# A nanobody interface on a formylmethanofuran dehydrogenase subunit E domain

## The starting design and its pose

The target is a formylmethanofuran dehydrogenase subunit E domain-containing protein from Thermoproteota, and the binder is a nanobody. Every structure and every effect on binding described here is computed, not measured.

Target sequence: MSYLTFEDAVRFHGHIGPYLAIGYRAGTLARNVLKPRDIYDMYAEIHVPLKRPYTCIADGVQCSTSCTLGKLNIKLIDSNELSISFFCKSSNRKLVLRVKEFIIDEISRIGNLEKAAKYIMSLSPDELFDIANYLAST

Starting nanobody: QVQLQESGGGLVQPGGSLRLSCAASGDVSNILIMGWYRQSPGKQRELVATITSKGSANHVYSVKGRFTISRENAKNAWYLQMNSLKPEDTGVYYCHANLRSGGESWGQGTQVTVSS

In silico complex, binder last:
């Protein structure tokens, strides 16, 4: 199975940006940890304030996971935090990623969209997210 | 490459305890999420517990309150303390790591047998 690259995600989204990158990184981590069997095996819930630029996370997640509006396996949910939950049906496993608060401050401090996106792409997964590997019961 | 080696398995009576150890070597800075899986004869390998580099631990419902995953960064090791063991906990226990690079690593397995 071949997933879109970050360059593909930039073309899909229409420009480079740090929240696109955050979503892309979240989905990449979820793929590697949950190892979905196919493009229907995982769904994503994106908990963000329902306004730009936070909602751009969804575009990144779609590109890195193939969880898409058209397949109905991605959802945006209004929230005061920035977190992304992934559920894998075949393994009955859930992964919750919370964007660390200082990341938002660093994005603002950098200002430039391309530099901020490159900053996000340069981090290790645990520098970017608080990682919870939750297990769904039955 | 990351190499993982389990130890601490054995035979124990129901209600007893065991402590499994996993020692990591090689490119240990690449380890992102540490874990334990188990496999009973004729069944699929199943996740038992995970712990992150920051110490966030999760356990499957069937072992919650009885098993505790922990880590020791100085030794590049993580552990599974198994208390109140039941016959259904019998199986081969594998340590596991998700890697920052996107891959994974598995140990060879250690047998745990719970019988009267």
């Amino acid at each position: 199975m071949s997933y879109l690259t970050f360059e593909d995600a930039v073309r899909f989204h229409g420009h480079i940006g740090p929240y696109l990158a955050i979503g892309y990184r979240a989905g990449t981590l979820a793929r590697n940890v949950l190892k979905p069997r196919d493009i229907y095996d995982m769904y994503a819930e994106i908990h963000v304030p329902l306004k730009r630029p936070y909602t751009c996370i969804a575009d990144g997640v779609q590109c890195s996971t193939s969880c898409t509006l058209g397949k109905l396996n991605i959802k945006l949910i209004d929230s005061n935090e920035l977190s992304i939950s992934f559920f894998c049906k075949s393994s009955n496993r859930k992964l919750v990623l919370r964007v660390k608060e200082f990341i938002i401050d660093e994005i603002s401090r950098i200002g430039n969209l391309e530099k901020a996106a490159k900053y996000i792409m340069s981090l290790s997964p645990d520098e970017l997210f608080d990682i919870a590997n939750y297990l769904a019961s039955t | 490459q990351v190499q993982l080696q389990e130890s601490g398995g054995g035979l124990v009576q129901p209600g007893g305890s065991l402590r499994l150890s996993c020692a990591a070597s090689g490119d240990v800075s690449n380890i992102l999420i540490m874990g334990w899986y188990r496999q009973s004869p004729g069944k699929q390998r199943e996740l038992v517990a995970t712990i992150t580099s920051k110490g966030s631990a999760n356990h499957v419902y069937s072992v919650k309150g009885r098993f505790t995953i922990s880590r020791e960064n100085a030794k590049n090791a993580w552990y599974l303390q198994m208390n109140s063991l039941k016959p259904e906990d019998t199986g081969v226990y594998y340590c596991h790591a998700n890697l920052r690079s996107g891959g994974e690593s598995w140990g060879q397995g250690t047998q745990v047998t719970v019988s009267s």

Residues are numbered sequentially along each chain, not by an antibody scheme.

In the starting model, the nanobody lies across helical, strand and loop surfaces of the target. In CDR1, Leu32 rests on the target's Pro125, Asp126 and Ile131, and Ile33 on its Val33. In CDR2, Ser53 hydrogen-bonds to the target's Asp126, Asn58 meets its Asn133 and Tyr134, and Lys54 pairs with its Asp130 while lying near the like charge of its Lys100.

From CDR3, Arg100 forms a salt bridge with the target's Asp126, Asn98 touches its Val33, and Glu104 touches its Lys35. The framework residues Tyr37, Leu47 and Val60 together cover the target's Arg93 and Leu135.

Each variant is built on, and compared with, the best design so far, called the incumbent. Swaps always refer to nanobody residues.

## CDR2 along the target strand

The first variant has leucine in place of Ser56, a CDR2 residue with no steady target contact. The predicted effect is neutral, and the starting design remains the incumbent. Leu56 does reach the target's Ala132, but a nonpolar contact with so small a side chain apparently adds little.

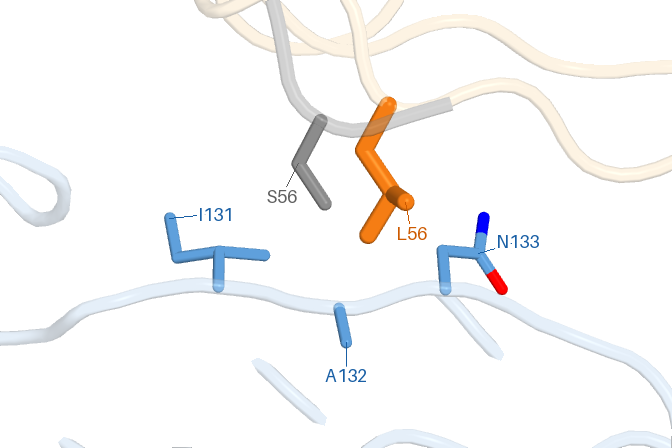
Leucine in place of Ser56 near the target's Ile131, Ala132 and Asn133, with the old side chain gray, the new one orange and target residues blue. These views use one predicted model apiece and draw its polar contacts as dashes; only those that persist from model to model count as bonds in the text.

Next comes aspartate in place of Asn58, which hydrogen-bonds to the backbone of the target's Asn133 and lies against Asn133 and Tyr134. This variant outperforms the start by a wide margin in silico, and Asp58 is carried forward. Its contacts shift along the target to Tyr134 and Leu135, with a hydrogen bond to the Leu135 backbone. Aspartate is about the size of asparagine but carries a charged pair of acceptor oxygens, which probably suit the backbone NH groups where the strand gives way to a loop.

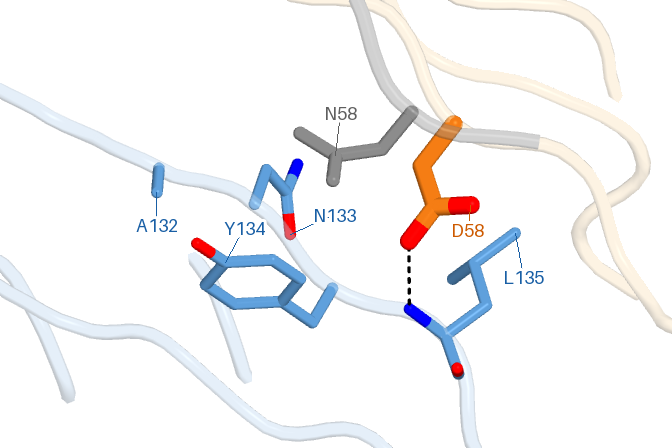
Aspartate in place of Asn58, beside the target's Ala132, Asn133, Tyr134 and Leu135.

A paired variant has serine in place of Asn30, a CDR1 residue without steady contact, and asparagine in place of Asp58, which holds the target's Tyr134 and Leu135. It comes out far behind in the prediction. Ser30 finds no steady partner, and Asn58 returns to its original contacts with the target's Asn133 and Tyr134. Since the preceding comparison isolates position 58, losing the aspartate is the likely cause.

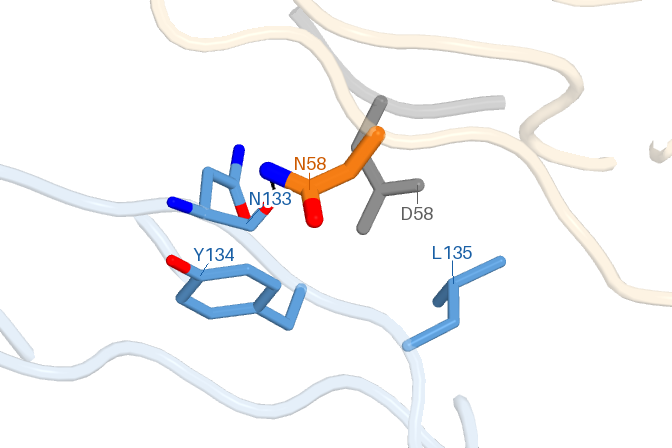
Asparagine in place of Asp58, with the target's Asn133, Tyr134 and Leu135.

With tyrosine in place of Asp58, an aromatic ring replaces the group bonded to the target's Leu135 backbone. The predicted effect is strongly negative. No reliable pose emerges, so new contacts cannot be assigned, although a bulky ring is unlikely to reproduce the hydrogen bonding of a short carboxylate.

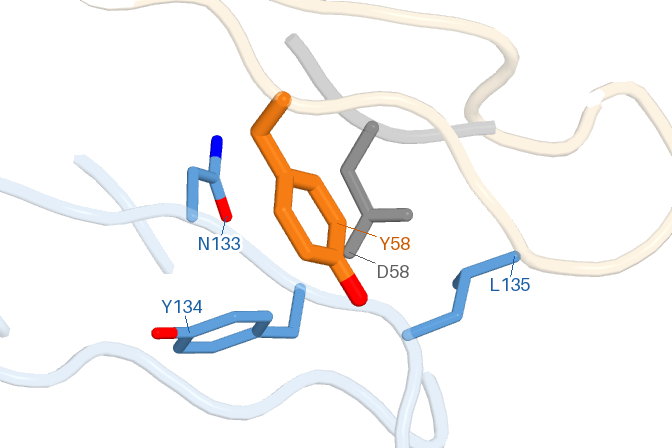
Tyrosine in place of Asp58, near the target's Asn133, Tyr134 and Leu135.

## CDR2 and its neighboring loops

Another variant combines asparagine in place of Ser56, which now grazes the target's Ile131 and Ala132, with lysine in place of Arg100, which touches its Pro125 and pairs with its Asp126. The pair comes out ahead in the prediction, and both swaps join the incumbent. Asn56 rests on the target's Ala132 and hydrogen-bonds to the Asn133 backbone, something leucine's side chain could not do. The nanobody's Lys100 keeps the salt bridge and lies against both Pro125 and Asp126. Either change could explain the gain, as neither is tested alone.

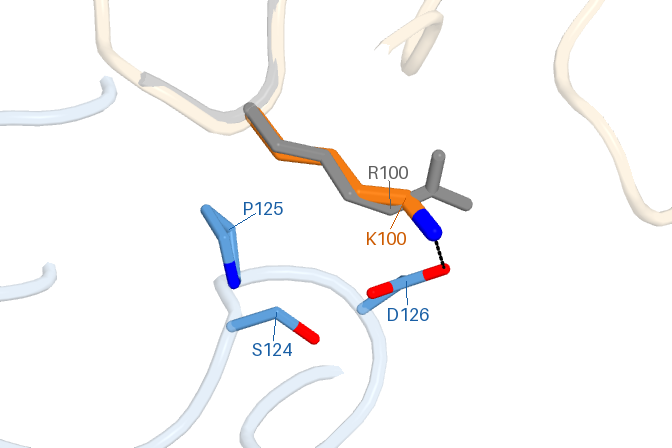
Lysine in place of Arg100, beside the target's Ser124, Pro125 and Asp126.

Aspartate in place of Thr50 introduces a charge at a CDR2 position that hydrogen-bonds to the target's Asn133. The variant underperforms badly in silico. Asp50 still bonds to Asn133, presses against it and forms a salt bridge with the target's Arg93, while the nanobody's Lys54 pairs with the target's Asp130. However, Asn56 loses its hold on the target's Ala132 and Asn133 backbone. The new charge pairs may not repay that loss and the cost of removing water from a carboxylate.

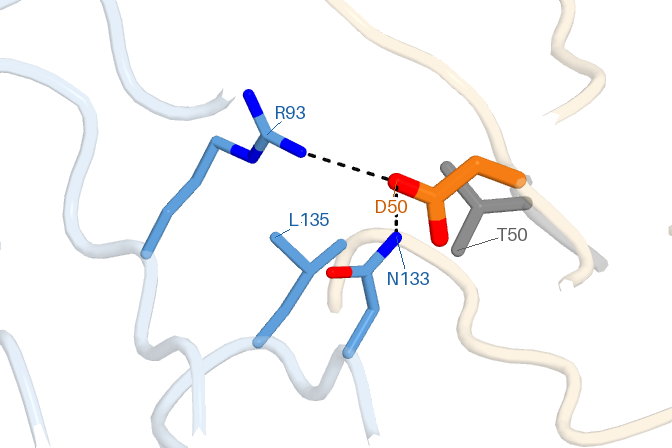
Aspartate in place of Thr50, among the target's Arg93, Asn133 and Leu135.

The next variant has phenylalanine in place of Asn56 and tyrosine in place of Asp58, residues that bond to the target backbone at Asn133 and Leu135, respectively. It falls far behind in the prediction and yields no dependable pose. Tyr58 alone has a similar effect, so the result says little about Phe56.

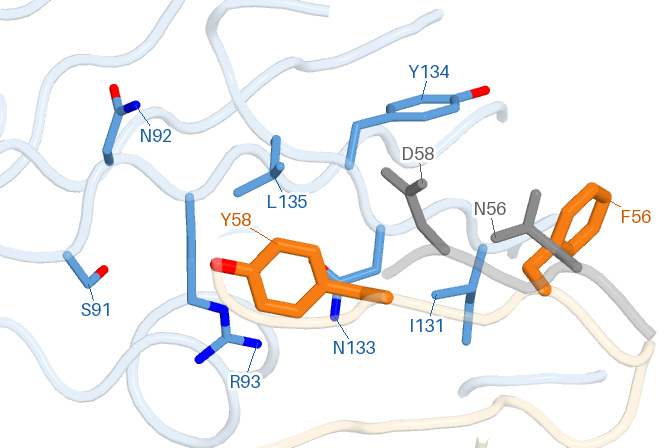
Phenylalanine in place of Asn56 and tyrosine in place of Asp58, with the target's Arg93, Ile131, Asn133, Tyr134 and Leu135 among the residues drawn.

Leucine in place of Met34 in CDR1 is then combined with glycine in place of Lys54 in CDR2. Neither old residue has a steady target contact in the incumbent. The predicted effect is positive, and both swaps are kept. The new residues also lack steady contacts, but the neighboring Ser53 regains the hydrogen bond to the target's Asp126 seen at the start. Glycine may let CDR2 turn more easily, or leucine may adjust the nanobody core; the contacts do not settle which matters.

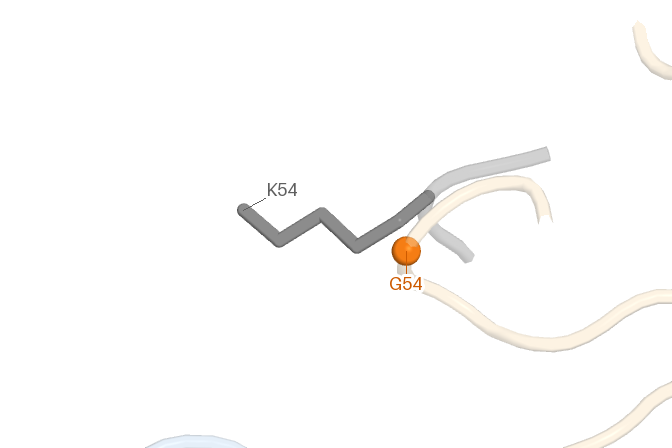
Glycine in place of Lys54, with no target residue close enough to be drawn.

Isoleucine in place of Thr52, which leans on the target's Ile131, is paired with asparagine in place of Asp58, which now bonds to the backbone of both Leu135 and Ala136. In silico, the variant underperforms by a large margin. Ile52 spreads over the target's Ile131, Ala132 and Asn133, while Asn58 bonds to the Asn133 backbone. Elsewhere, Thr50, Ser53 and Asn56 lose contacts with the target's Leu135, Asp126 and Ala132, respectively. The known predicted cost of Asn58 could account for the drop, leaving the effect of Ile52 unresolved.

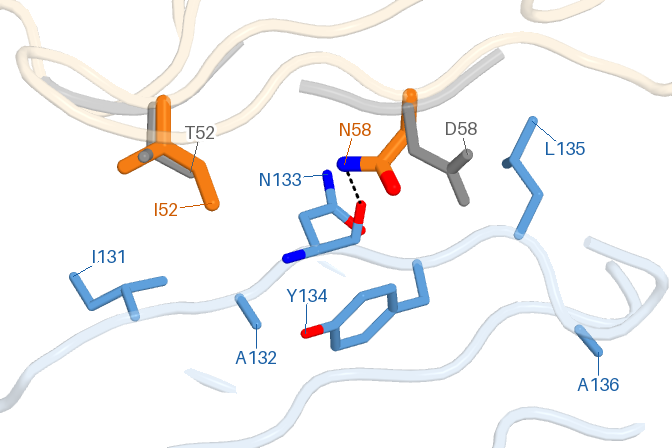
Isoleucine in place of Thr52 and asparagine in place of Asp58, along the target's Ile131 to Ala136.

## CDR1 and CDR2 around the target's Ile131

Arginine in place of Leu32 alters the CDR1 residue seated on the target's Pro125, Asp126 and Ile131. The predicted effect is large and negative, and the pose becomes uncertain. Although Asp126 offers an opposite charge, the proline and isoleucine probably call for a compact nonpolar partner.

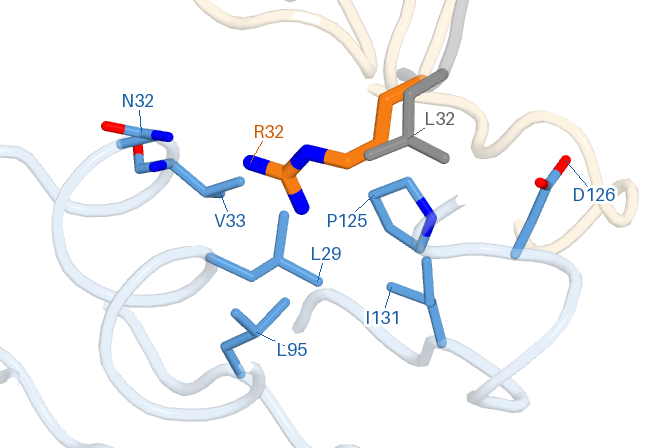
Arginine in place of Leu32, laid onto the incumbent's pose near the target's Leu29, Val33, Pro125, Asp126 and Ile131.

A further variant has asparagine in place of Leu32 and leucine in place of Asp58, changing both the contact with that patch and the backbone bonds to the target's Leu135 and Ala136. It comes out far behind in the prediction, with no trustworthy pose. Each swap roughly preserves size while reversing polarity. Either could be costly, and their shares cannot be separated.

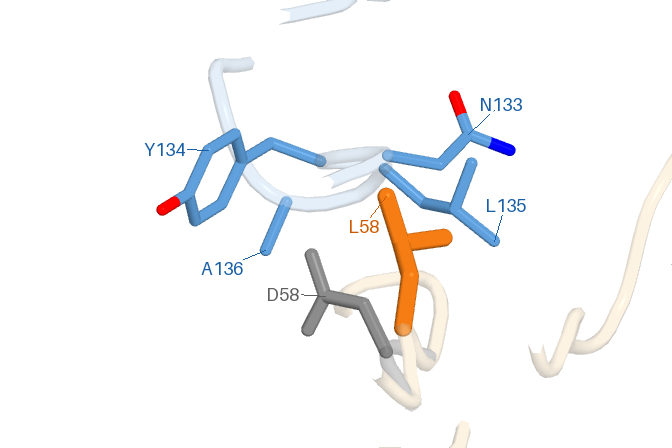
Leucine in place of Asp58, laid onto the incumbent's pose beside the target's Asn133, Tyr134, Leu135 and Ala136.

Aspartate in place of Thr52 tests a charge at the CDR2 contact with the target's Ile131. This variant heavily underperforms the incumbent in silico. Asp52 only brushes Ile131 and Ala132, Thr50 loses the target's Leu135, and Asn56 loses both Ala132 and its backbone bond to Asn133. A carboxylate is probably a poor match for this nonpolar spot, and the disturbance seems to spread along CDR2.

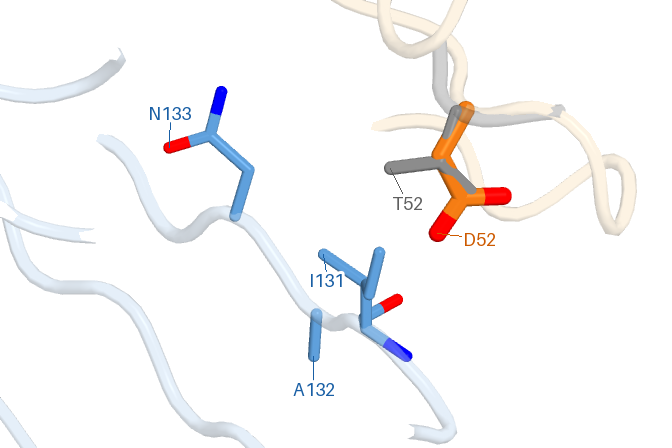
Aspartate in place of Thr52, near the target's Ile131, Ala132 and Asn133.

Valine in place of Ile33 removes a single carbon from the CDR1 side chain resting on the target's Val33. The prediction puts this variant far behind. The shorter residue makes only glancing contact with the target's Val33 and Asn133, suggesting that isoleucine's extra reach is needed to close the gap.

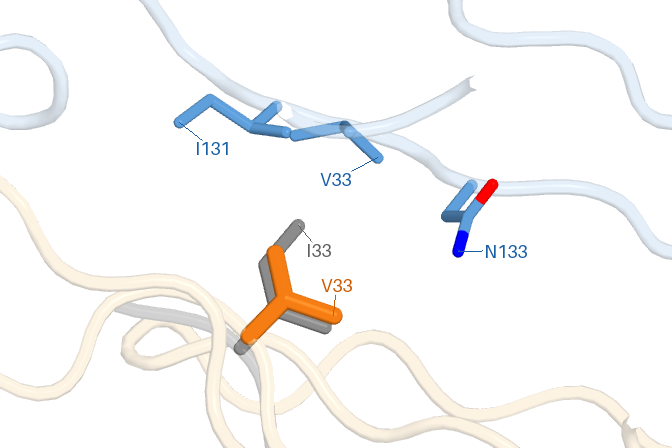
Valine in place of Ile33, facing the target's Val33, Ile131 and Asn133.

Alanine in place of Leu32 leaves a methyl group where leucine meets the target's Pro125, Asp126 and Ile131. The predicted effect is strongly negative, and the model finds no reliable pose. Taken with the arginine and asparagine variants, this suggests that the patch needs both nonpolar character and enough volume to cover it.

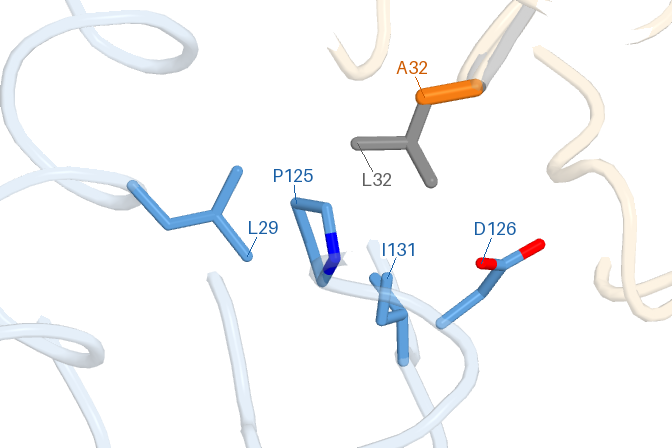
Alanine in place of Leu32, laid onto the incumbent's pose with the target's Leu29, Pro125, Asp126 and Ile131.

## CDR2 and CDR3 at the target's loops

Phenylalanine in place of Asp58 substitutes a nonpolar ring for the carboxylate bonded to the target's Leu135 and Ala136 backbone. It underperforms substantially in silico. Phe58 lies across the target's Asn133, Tyr134 and Leu135, and Asn56 gains a bond to the Ile131 backbone. Yet the bonds from position 58 disappear, Leu47 and Thr50 lose the target's Leu135, and Asn56 loses Ala132. Broader surface contact appears to be no substitute for aspartate's hydrogen bonds.

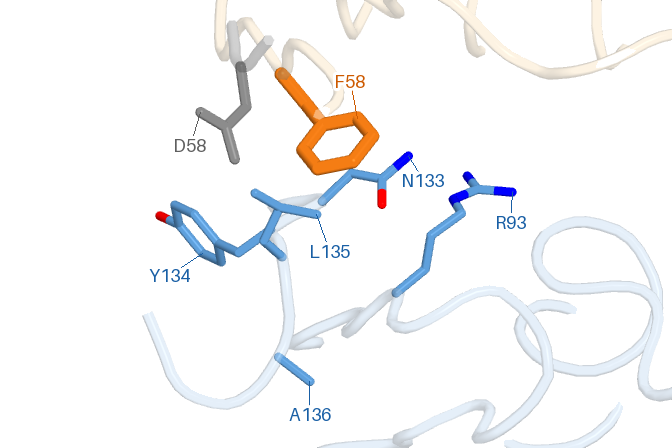
Phenylalanine in place of Asp58, with the target's Arg93 and Asn133 to Ala136.

In CDR3, histidine in place of Gly102 accompanies tyrosine in place of Glu104. The old residues lightly touch the target's Asn32 and Lys35, respectively. The variant comes out far behind in the prediction, without a dependable pose. Added bulk or an altered loop shape might be responsible, but such faint contacts do not explain the drop, and neither swap is isolated.

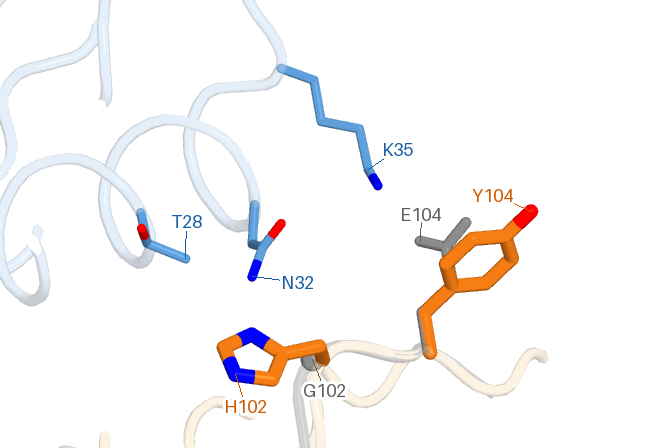
Histidine in place of Gly102 and tyrosine in place of Glu104, laid onto the incumbent's pose near the target's Thr28, Asn32 and Lys35.

Glutamate in place of Asp58 lengthens the side chain bonded to the target's Leu135 and Ala136, and comes with aspartate in place of Ser101, a CDR3 residue without steady contact. The predicted effect is negative, so neither swap is kept. Glu58 lies on the target's Asn133, Tyr134 and Leu135 without the backbone bonds, and Asp101 finds no steady partner. The nanobody's Tyr61 reaches the target's Ser137, while Thr50 loses Leu135. The extra carbon plausibly misplaces the carboxylate, though Asp101 may also contribute.

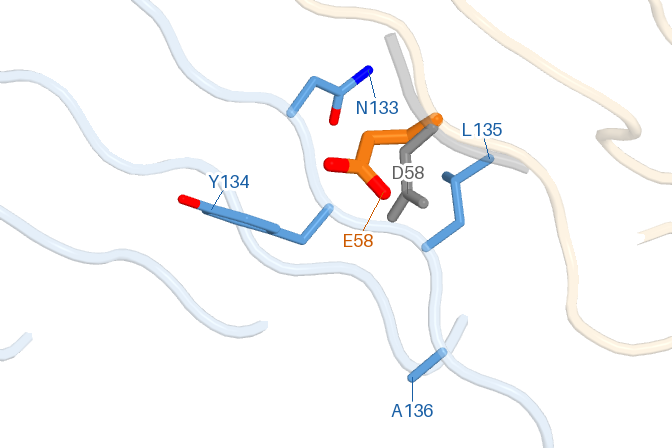
Glutamate in place of Asp58, beside the target's Asn133, Tyr134, Leu135 and Ala136.

## The assembled interface

The best design overall differs from the start by carrying Leu34, Gly54, Asn56, Asp58 and Lys100. It far outperforms the starting nanobody in silico, and its interface is modelled with confidence.

Final nanobody: QVQLQESGGGLVQPGGSLRLSCAASGDVSNILILGWYRQSPGKQRELVATITSGGNADHVYSVKGRFTISRENAKNAWYLQMNSLKPEDTGVYYCHANLKSGGESWGQGTQVTVSS

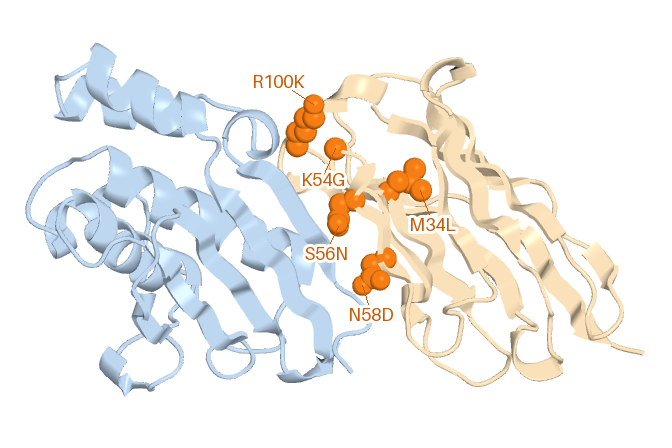
The whole final complex, with the target pale blue, the nanobody pale orange and side chains that differ from the start as orange spheres.

## What this target wants from a binder

The predictions favor short polar side chains along the target's Asn133 to Ala136. The clearest case is aspartate at nanobody position 58, bonded to the Leu135 and Ala136 backbone; every variant with an amide, a longer acid, a leucine or a ring there falls behind. Asn56 adds a bond to the target's Asn133 backbone, although its benefit is seen only together with Lys100, which pairs with the target's Asp126. Leu34 and Gly54 are likewise favored only as a pair.

The predictions also favor nonpolar side chains of the right size in CDR1: leucine at 32 for the target's Pro125 and Ile131, and isoleucine at 33 for its Val33. Threonine is preferred over aspartate at 50 and 52, which face the target's Asn133 and Ile131. Leu47, Ser53, Val60 and Asn98 complete the modelled interface but remain untested.

The changes to avoid, according to these models, are shrinking either CDR1 contact, putting a charge at 32, placing acids at 50 or 52, and enlarging 102 and 104 together. An added salt bridge or wider contact is not predicted to help when it comes at the expense of CDR2's hydrogen bonds to the target backbone.